# Substitutions in a nanobody directed at a Vibrio dehydrogenase

The target is a dehydrogenase from Vibrio, possibly a single domain of it.

Target sequence: MSYNAQEQAVIDTVNYYITGVESKKDAKENIEKAFYSSTNLHSVGADGTLEFLPRDALVQYVTGDMPETIGEILAVEVINDMALVKVRLILKEFDFFDYLTLLKLDSGWKIVSKTFTIIDK

Starting nanobody, numbered sequentially along the chain: EVQLLESGGGEVQPGGSLRLSCAASGFFFSLKVLSWYRQAPGKQREWVSTIVGPYWTLYAESVKGRFTISRDNAKNTLYLQMSSLRAEDTAVYYCAATEDLRALPFPFKESSFDYWGQGTLVTVKP

All structures and binding outcomes described here come from computation rather than experiment.

## 1. F29S and F106Y

Together, F29S in CDR1 and F106Y in CDR3 are predicted to improve binding over the starting design. Binder position 29 makes no lasting target contact in either form, while Tyr106 keeps the phenylalanine's packing and backbone hydrogen bond with target Tyr61. These unchanged contacts do not explain the gain. The double variant becomes the baseline.

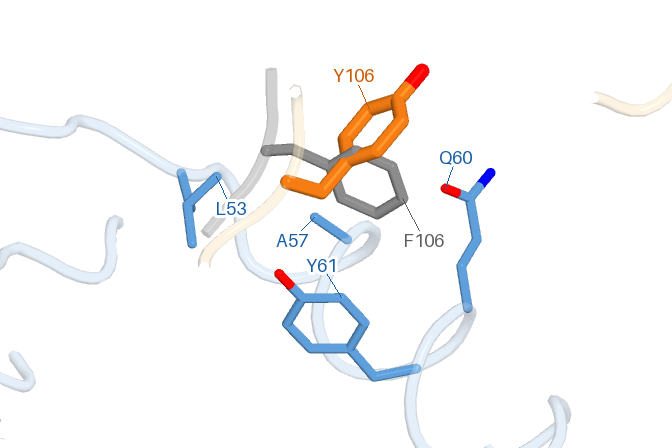
F106Y near target Leu53, Gln60 and Tyr61, with the old side chain gray, the new one orange and target residues blue. Only one of the repeated predictions is pictured each time, with dashes for its possible hydrogen bonds; the discussion ignores those that don't recur across predictions.

## 2. P105E and S112A

The CDR3 pair P105E and S112A is predicted to impair binding severely. In the baseline, Pro105 rests against target Phe116, and Ser112 only grazes target Ala46, Asp47 and Glu51. The variant cannot be placed reliably. Putting a charge beside an aromatic surface while losing proline's rigidity is a plausible cause, although S112A may contribute. Neither is kept.

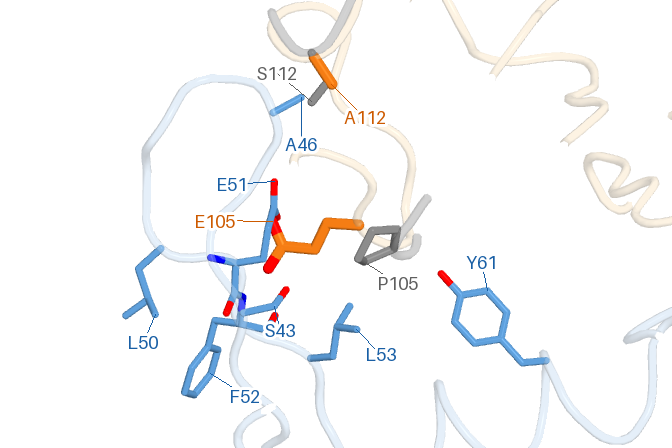
P105E and S112A laid onto the baseline pose, near target Ala46, Glu51, Leu53 and Tyr61.

## 3. G53H

G53H, in CDR2, leaves predicted binding essentially unchanged. Histidine lies against target Glu93, which glycine scarcely reaches, and binder Pro105 gains contact with target Glu51. The extra packing apparently adds little, and the baseline keeps Gly53.

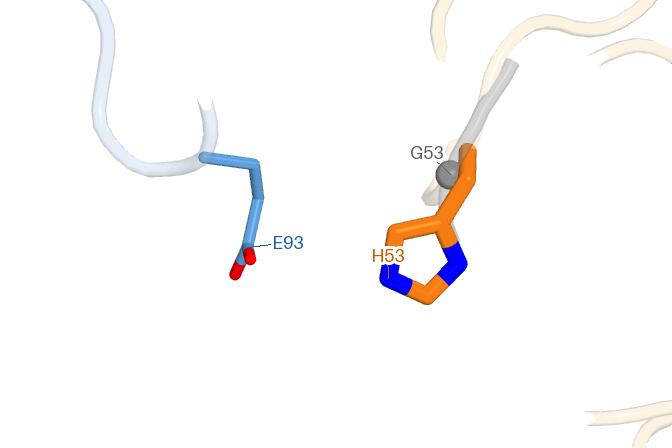
G53H beside target Glu93.

## 4. D100A

D100A, in CDR3, is predicted to impair binding greatly and is discarded. Alanine loses the aspartate's contact with target Ala46. Binder Pro105 and Ser111 also lose their packing with target Phe116 and Asp47, respectively, while new contacts form at target Gln60 and Tyr61. This spread suggests that Asp100 helps position the whole loop.

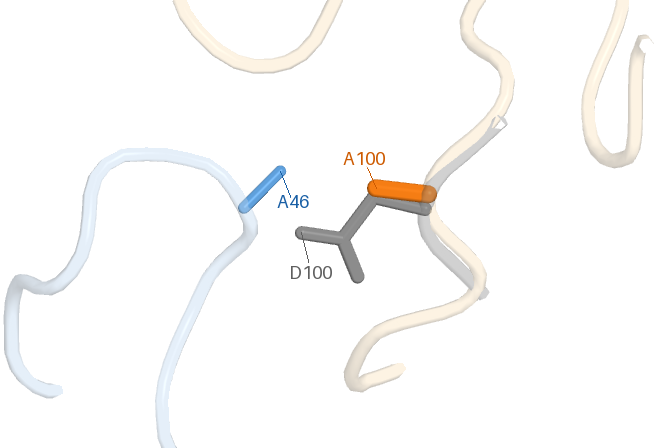
D100A beside target Ala46.

## 5. D100L

With D100L, the prediction is a large loss of binding. Whereas binder Asp100 sits against target Ala46, the leucine variant has no dependable bound arrangement. A larger nonpolar group therefore seems no better a replacement than alanine, and Asp100 stays.

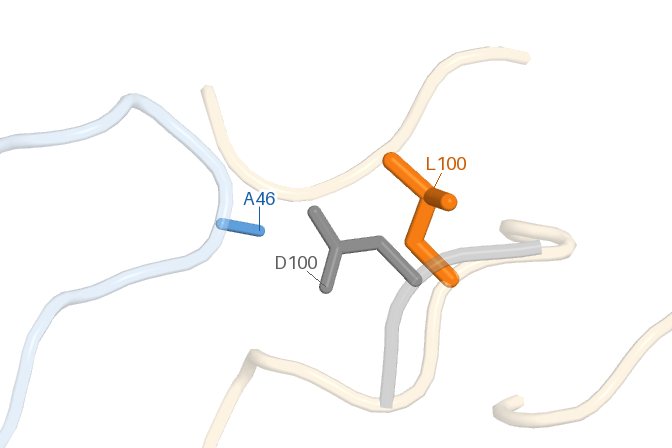
D100L shown with target Ala46.

## 6. D100R and K109V

Combining D100R with K109V in CDR3 is predicted to impair binding sharply. No reliable complex emerges. Arginine reverses the charge beside target Ala46, and valine cannot reproduce the lysine's salt bridge to target Glu51 or its hydrogen bond to target Thr49. Either could be costly, and the baseline stands.

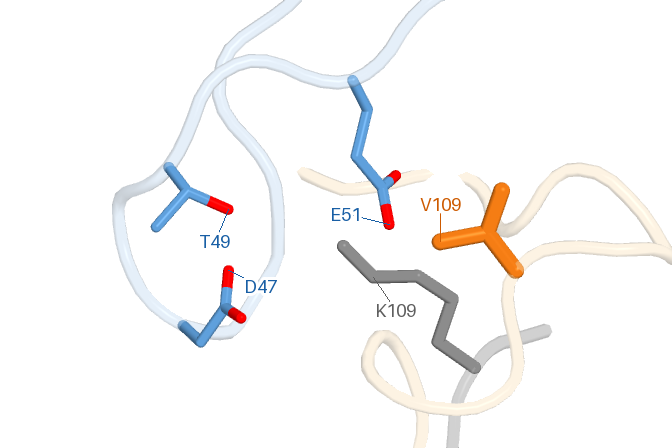
K109V near target Asp47, Thr49 and Glu51.

## 7. P54E and R102H

P54E in CDR2, paired with R102H in CDR3, is predicted to improve binding. Glu54 replaces proline's packing against target Glu93 with a backbone hydrogen bond, despite bringing like charges together. His102 covers target Val44, Gly45 and Ala46, as arginine does.

Binder Tyr55 now hydrogen-bonds to target Lys92 and touches Glu93, while binder Trp56 and Ser111 lose contacts with target Phe94 and Asp47. Better seating of CDR2 may explain the gain, but neither substitution is tested alone. Both enter the baseline.

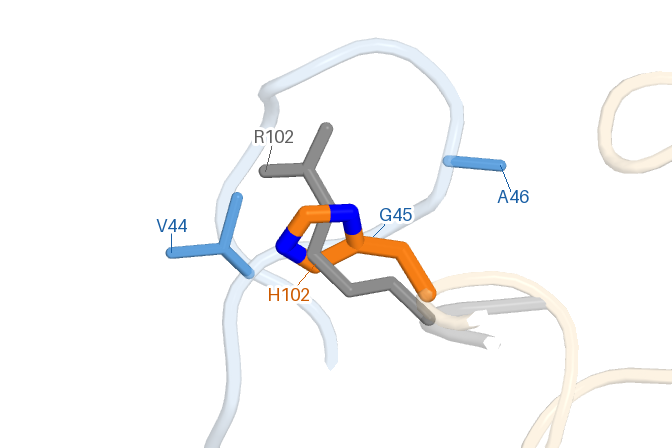
R102H against target Val44, Gly45 and Ala46.

## 8. W56L and Y106H

Predicted binding falls steeply when W56L in CDR2 accompanies Y106H in CDR3. Leu56 still meets target Met66 and Pro67 but lacks tryptophan's reach to Leu91 and Phe96. In the current baseline, Tyr106 lies against target Glu51 and Leu53 and hydrogen-bonds to Ser43; histidine keeps only the packing. Binder Thr57 also loses its hydrogen bond to target Asp65. Both smaller side chains may underfill their sites, and neither is retained.

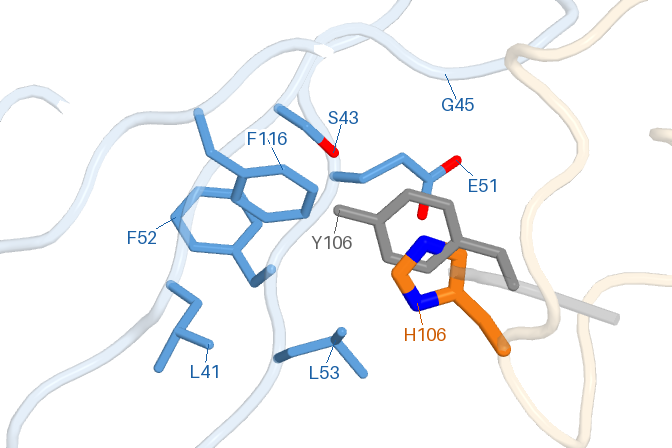
Y106H among target Ser43, Glu51, Leu53 and Phe116.

## 9. L104W

The CDR3 substitution L104W is predicted to have little effect on binding. Both side chains contact target Phe96 and Ile118. Tryptophan adds target Tyr61 and Phe116 but gives up Phe94, and binder Pro105 loses target Ile118. These exchanges may cancel, and Leu104 remains.

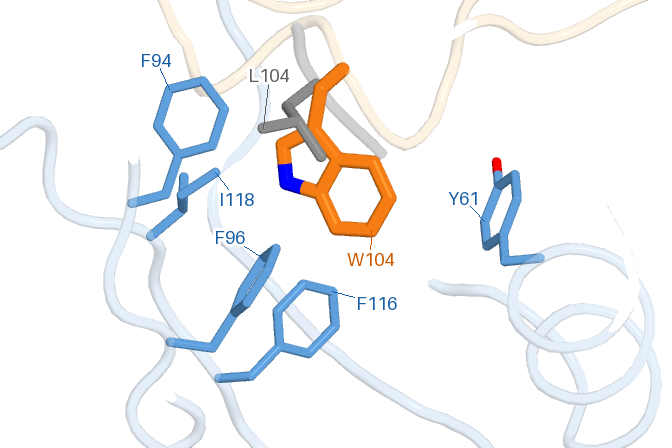
L104W among target Tyr61, Phe94, Phe96, Phe116 and Ile118.

## 10. A103Y and K109R

A103Y and K109R, both in CDR3, are together predicted to impair binding. Tyr103 presses against target Gly45, Ala46 and Glu51, where alanine only brushes Ala46. Arg109 preserves the salt bridge to target Glu51 and adds packing with Phe52 and a hydrogen bond to its backbone. However, the nanobody shifts, and its His102, Leu104 and Pro105 lose target Ala46, Phe94 and Phe116, respectively. The added bulk may displace a well-fitted loop. The baseline is unchanged.

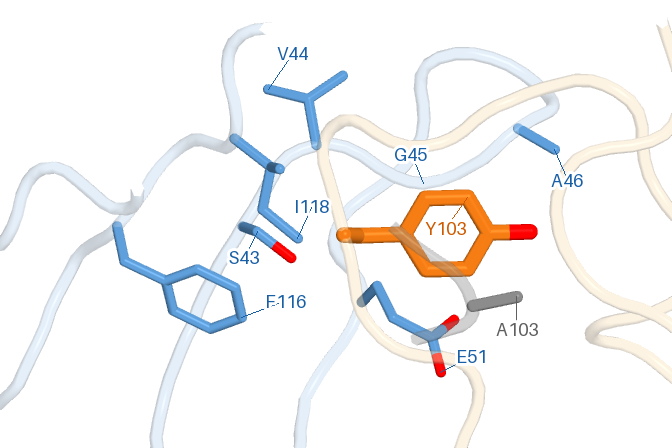
A103Y near target Gly45, Ala46 and Glu51, with the old binder laid onto the new pose.

## 11. W56P and S112R

Introducing W56P in CDR2 and S112R in CDR3 is predicted to impair binding severely. The variant's position on the target is uncertain. Proline removes the large ring that spans target Met66, Pro67, Leu91 and Phe96, and it constrains the backbone. That is a likely cause, although arginine near target Ala46 could also interfere. Both are dropped.

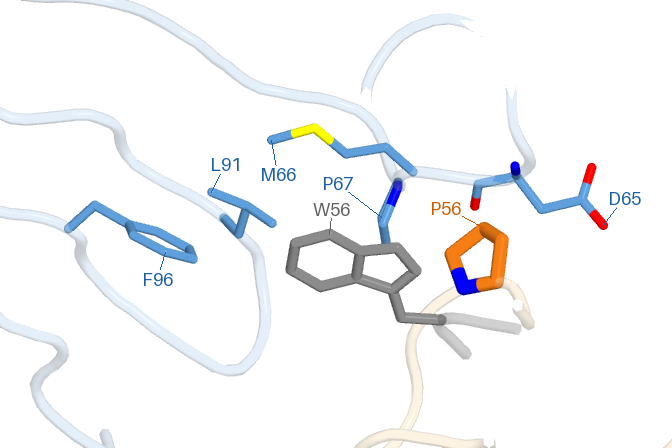
W56P laid onto the baseline pose, beside target Met66, Pro67, Leu91 and Phe96.

## 12. L58N and L101F

Binding is predicted to weaken with L58N in CDR2 and L101F in CDR3. Asn58 retains little of leucine's contact with target Tyr61. Phe101 still meets target Phe94 and Asp120, but binder Lys32 loses its salt bridge to Asp120, and binder Pro105 its backbone hydrogen bond to Tyr61. These polar losses may outweigh the packing gained elsewhere. The pair is not carried forward.

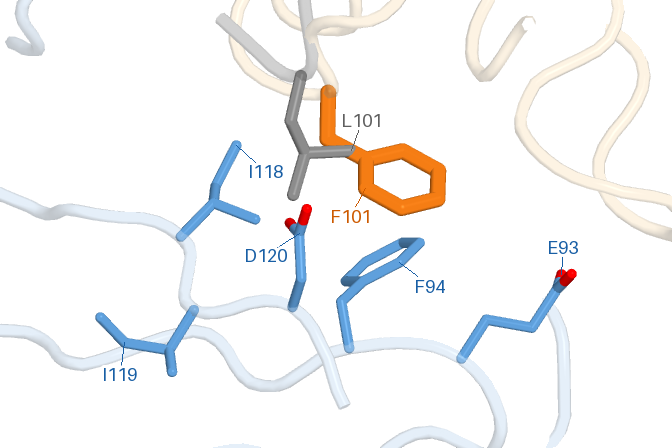
L101F near target Phe94, Ile118 and Asp120.

## 13. D100R and S111P

The CDR3 combination of D100R and S111P is predicted to impair binding and is set aside. Arg100 maintains contact with target Ala46, but binder His102 loses it, and Pro111 lacks serine's faint contact with target Asp47. Although the substitutions cannot be separated, the result fits the idea that Asp100 does more than touch Ala46.

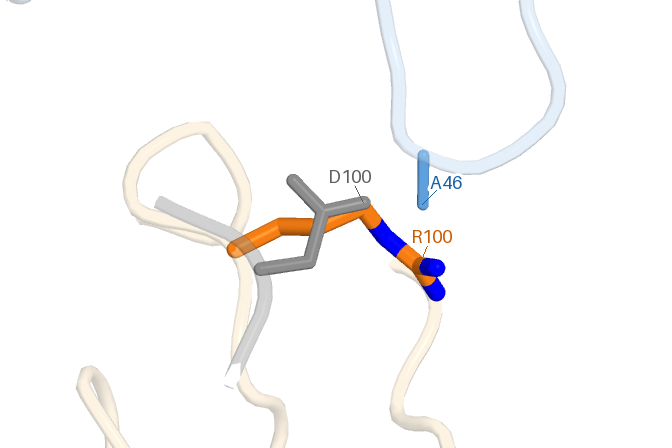
D100R beside target Ala46.

## 14. G53K

On its own, G53K in CDR2 is predicted to improve binding. Glycine only skims target Glu93 and Phe94, whereas lysine lies along Glu93, hydrogen-bonds to its backbone and forms a salt bridge with target Asp120. Binder Glu54 and Tyr55 gain contacts with Glu93, and the close approach of like charges at Glu54 disappears. Histidine also touches Glu93 in trial 3 without benefit, so lysine's reach and positive charge probably matter, though the baselines differ. Lys53 joins the baseline.

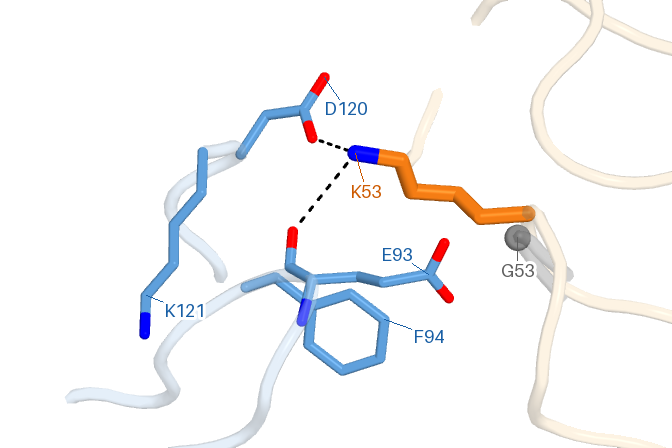
G53K among target Glu93, Phe94, Asp120 and Lys121.

## 15. K53G and Y55E

Within CDR2, K53G with Y55E is predicted to impair binding. Returning to glycine removes the salt bridge to target Asp120 and the hydrogen bond to Glu93. Glu55 touches target Pro67 but forfeits tyrosine's packing and hydrogen bonds with Lys92 and Glu93. Binder Glu54 and Glu55 now both sit near the acidic Glu93, probably adding repulsion. Lys53 and Tyr55 stay.

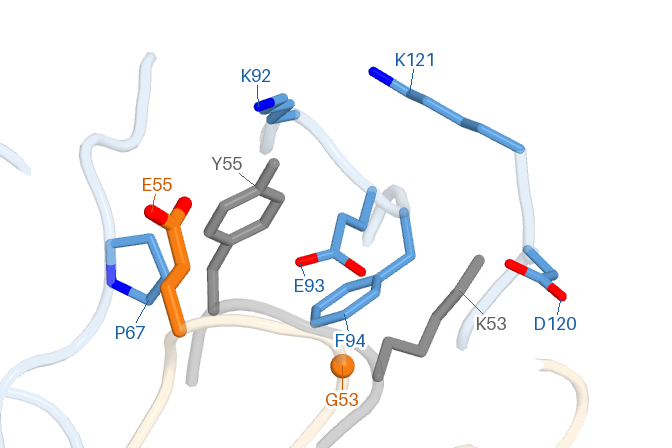
K53G and Y55E near target Pro67, Lys92, Glu93 and Asp120.

## 16. S112M

For S112M, in CDR3, weaker binding is predicted. Both side chains make only marginal contact with target Ala46, so the effect appears indirect. Binder Asp100, His102 and Leu104 lose target Ala46, Val44 and Phe94, respectively, as the loop gains contacts with target Gln60 and Tyr61. Serine may suit the loop's shape better, and it is retained.

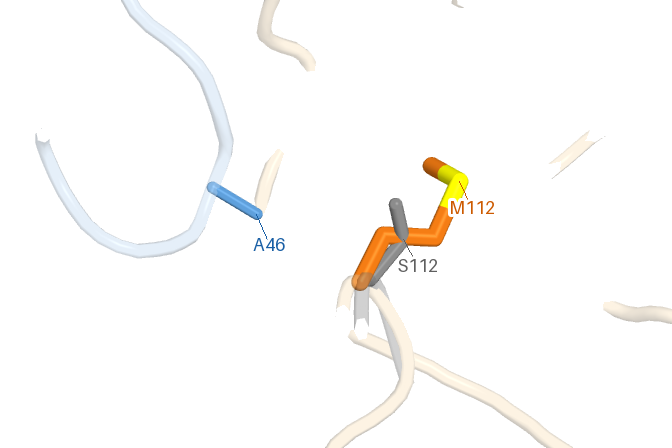
S112M near target Ala46.

## 17. Y59F

Y59F, in CDR2, makes no appreciable difference to predicted binding. Either ring hardly reaches target Asp65, suggesting that the hydroxyl contributes little at the interface. The baseline keeps Tyr59.

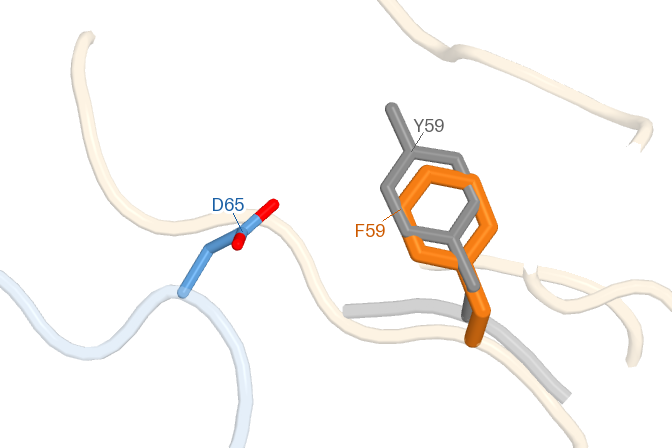
Y59F near target Asp65.

## What the target asks of a binder

The best design is that of trial 14, carrying F29S, G53K, P54E, R102H and F106Y. Its predicted binding is far better than that of the starting design, with moderate confidence in the modelled interface.

Final sequence: EVQLLESGGGEVQPGGSLRLSCAASGFFSSLKVLSWYRQAPGKQREWVSTIVKEYWTLYAESVKGRFTISRDNAKNTLYLQMSSLRAEDTAVYYCAATEDLHALPYPFKESSFDYWGQGTLVTVKP

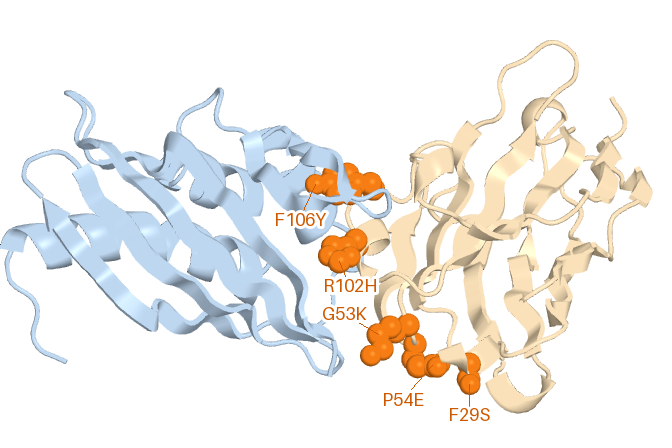
The final complex, with the target pale blue, the binder pale orange and side chains that differ from the start as orange spheres.

The predictions favor a hydrophobic core in which binder Trp56, Leu101, Leu104 and Pro105 cover target Tyr61, Phe94, Phe96, Phe116 and Ile118. A large aromatic at 56 and proline at 105 appear preferable, though the evidence comes from paired substitutions. Position 104 accepts leucine or tryptophan.

Around this core, they favor positive charge facing the target's acids: binder Lys32 and Lys53 at Asp120, and binder Lys109 at Glu51. Of these, only Lys53 has its benefit isolated. Tyrosines at binder positions 55 and 106 combine packing with hydrogen bonds to target Lys92 and Ser43.

Near target residues 44 to 46, the favored loop has aspartate at 100, histidine at 102 and small residues at 103 and 112. The changes to avoid are replacing Asp100, crowding this loop, shrinking the interface aromatics and adding further negative charge beside target Glu93.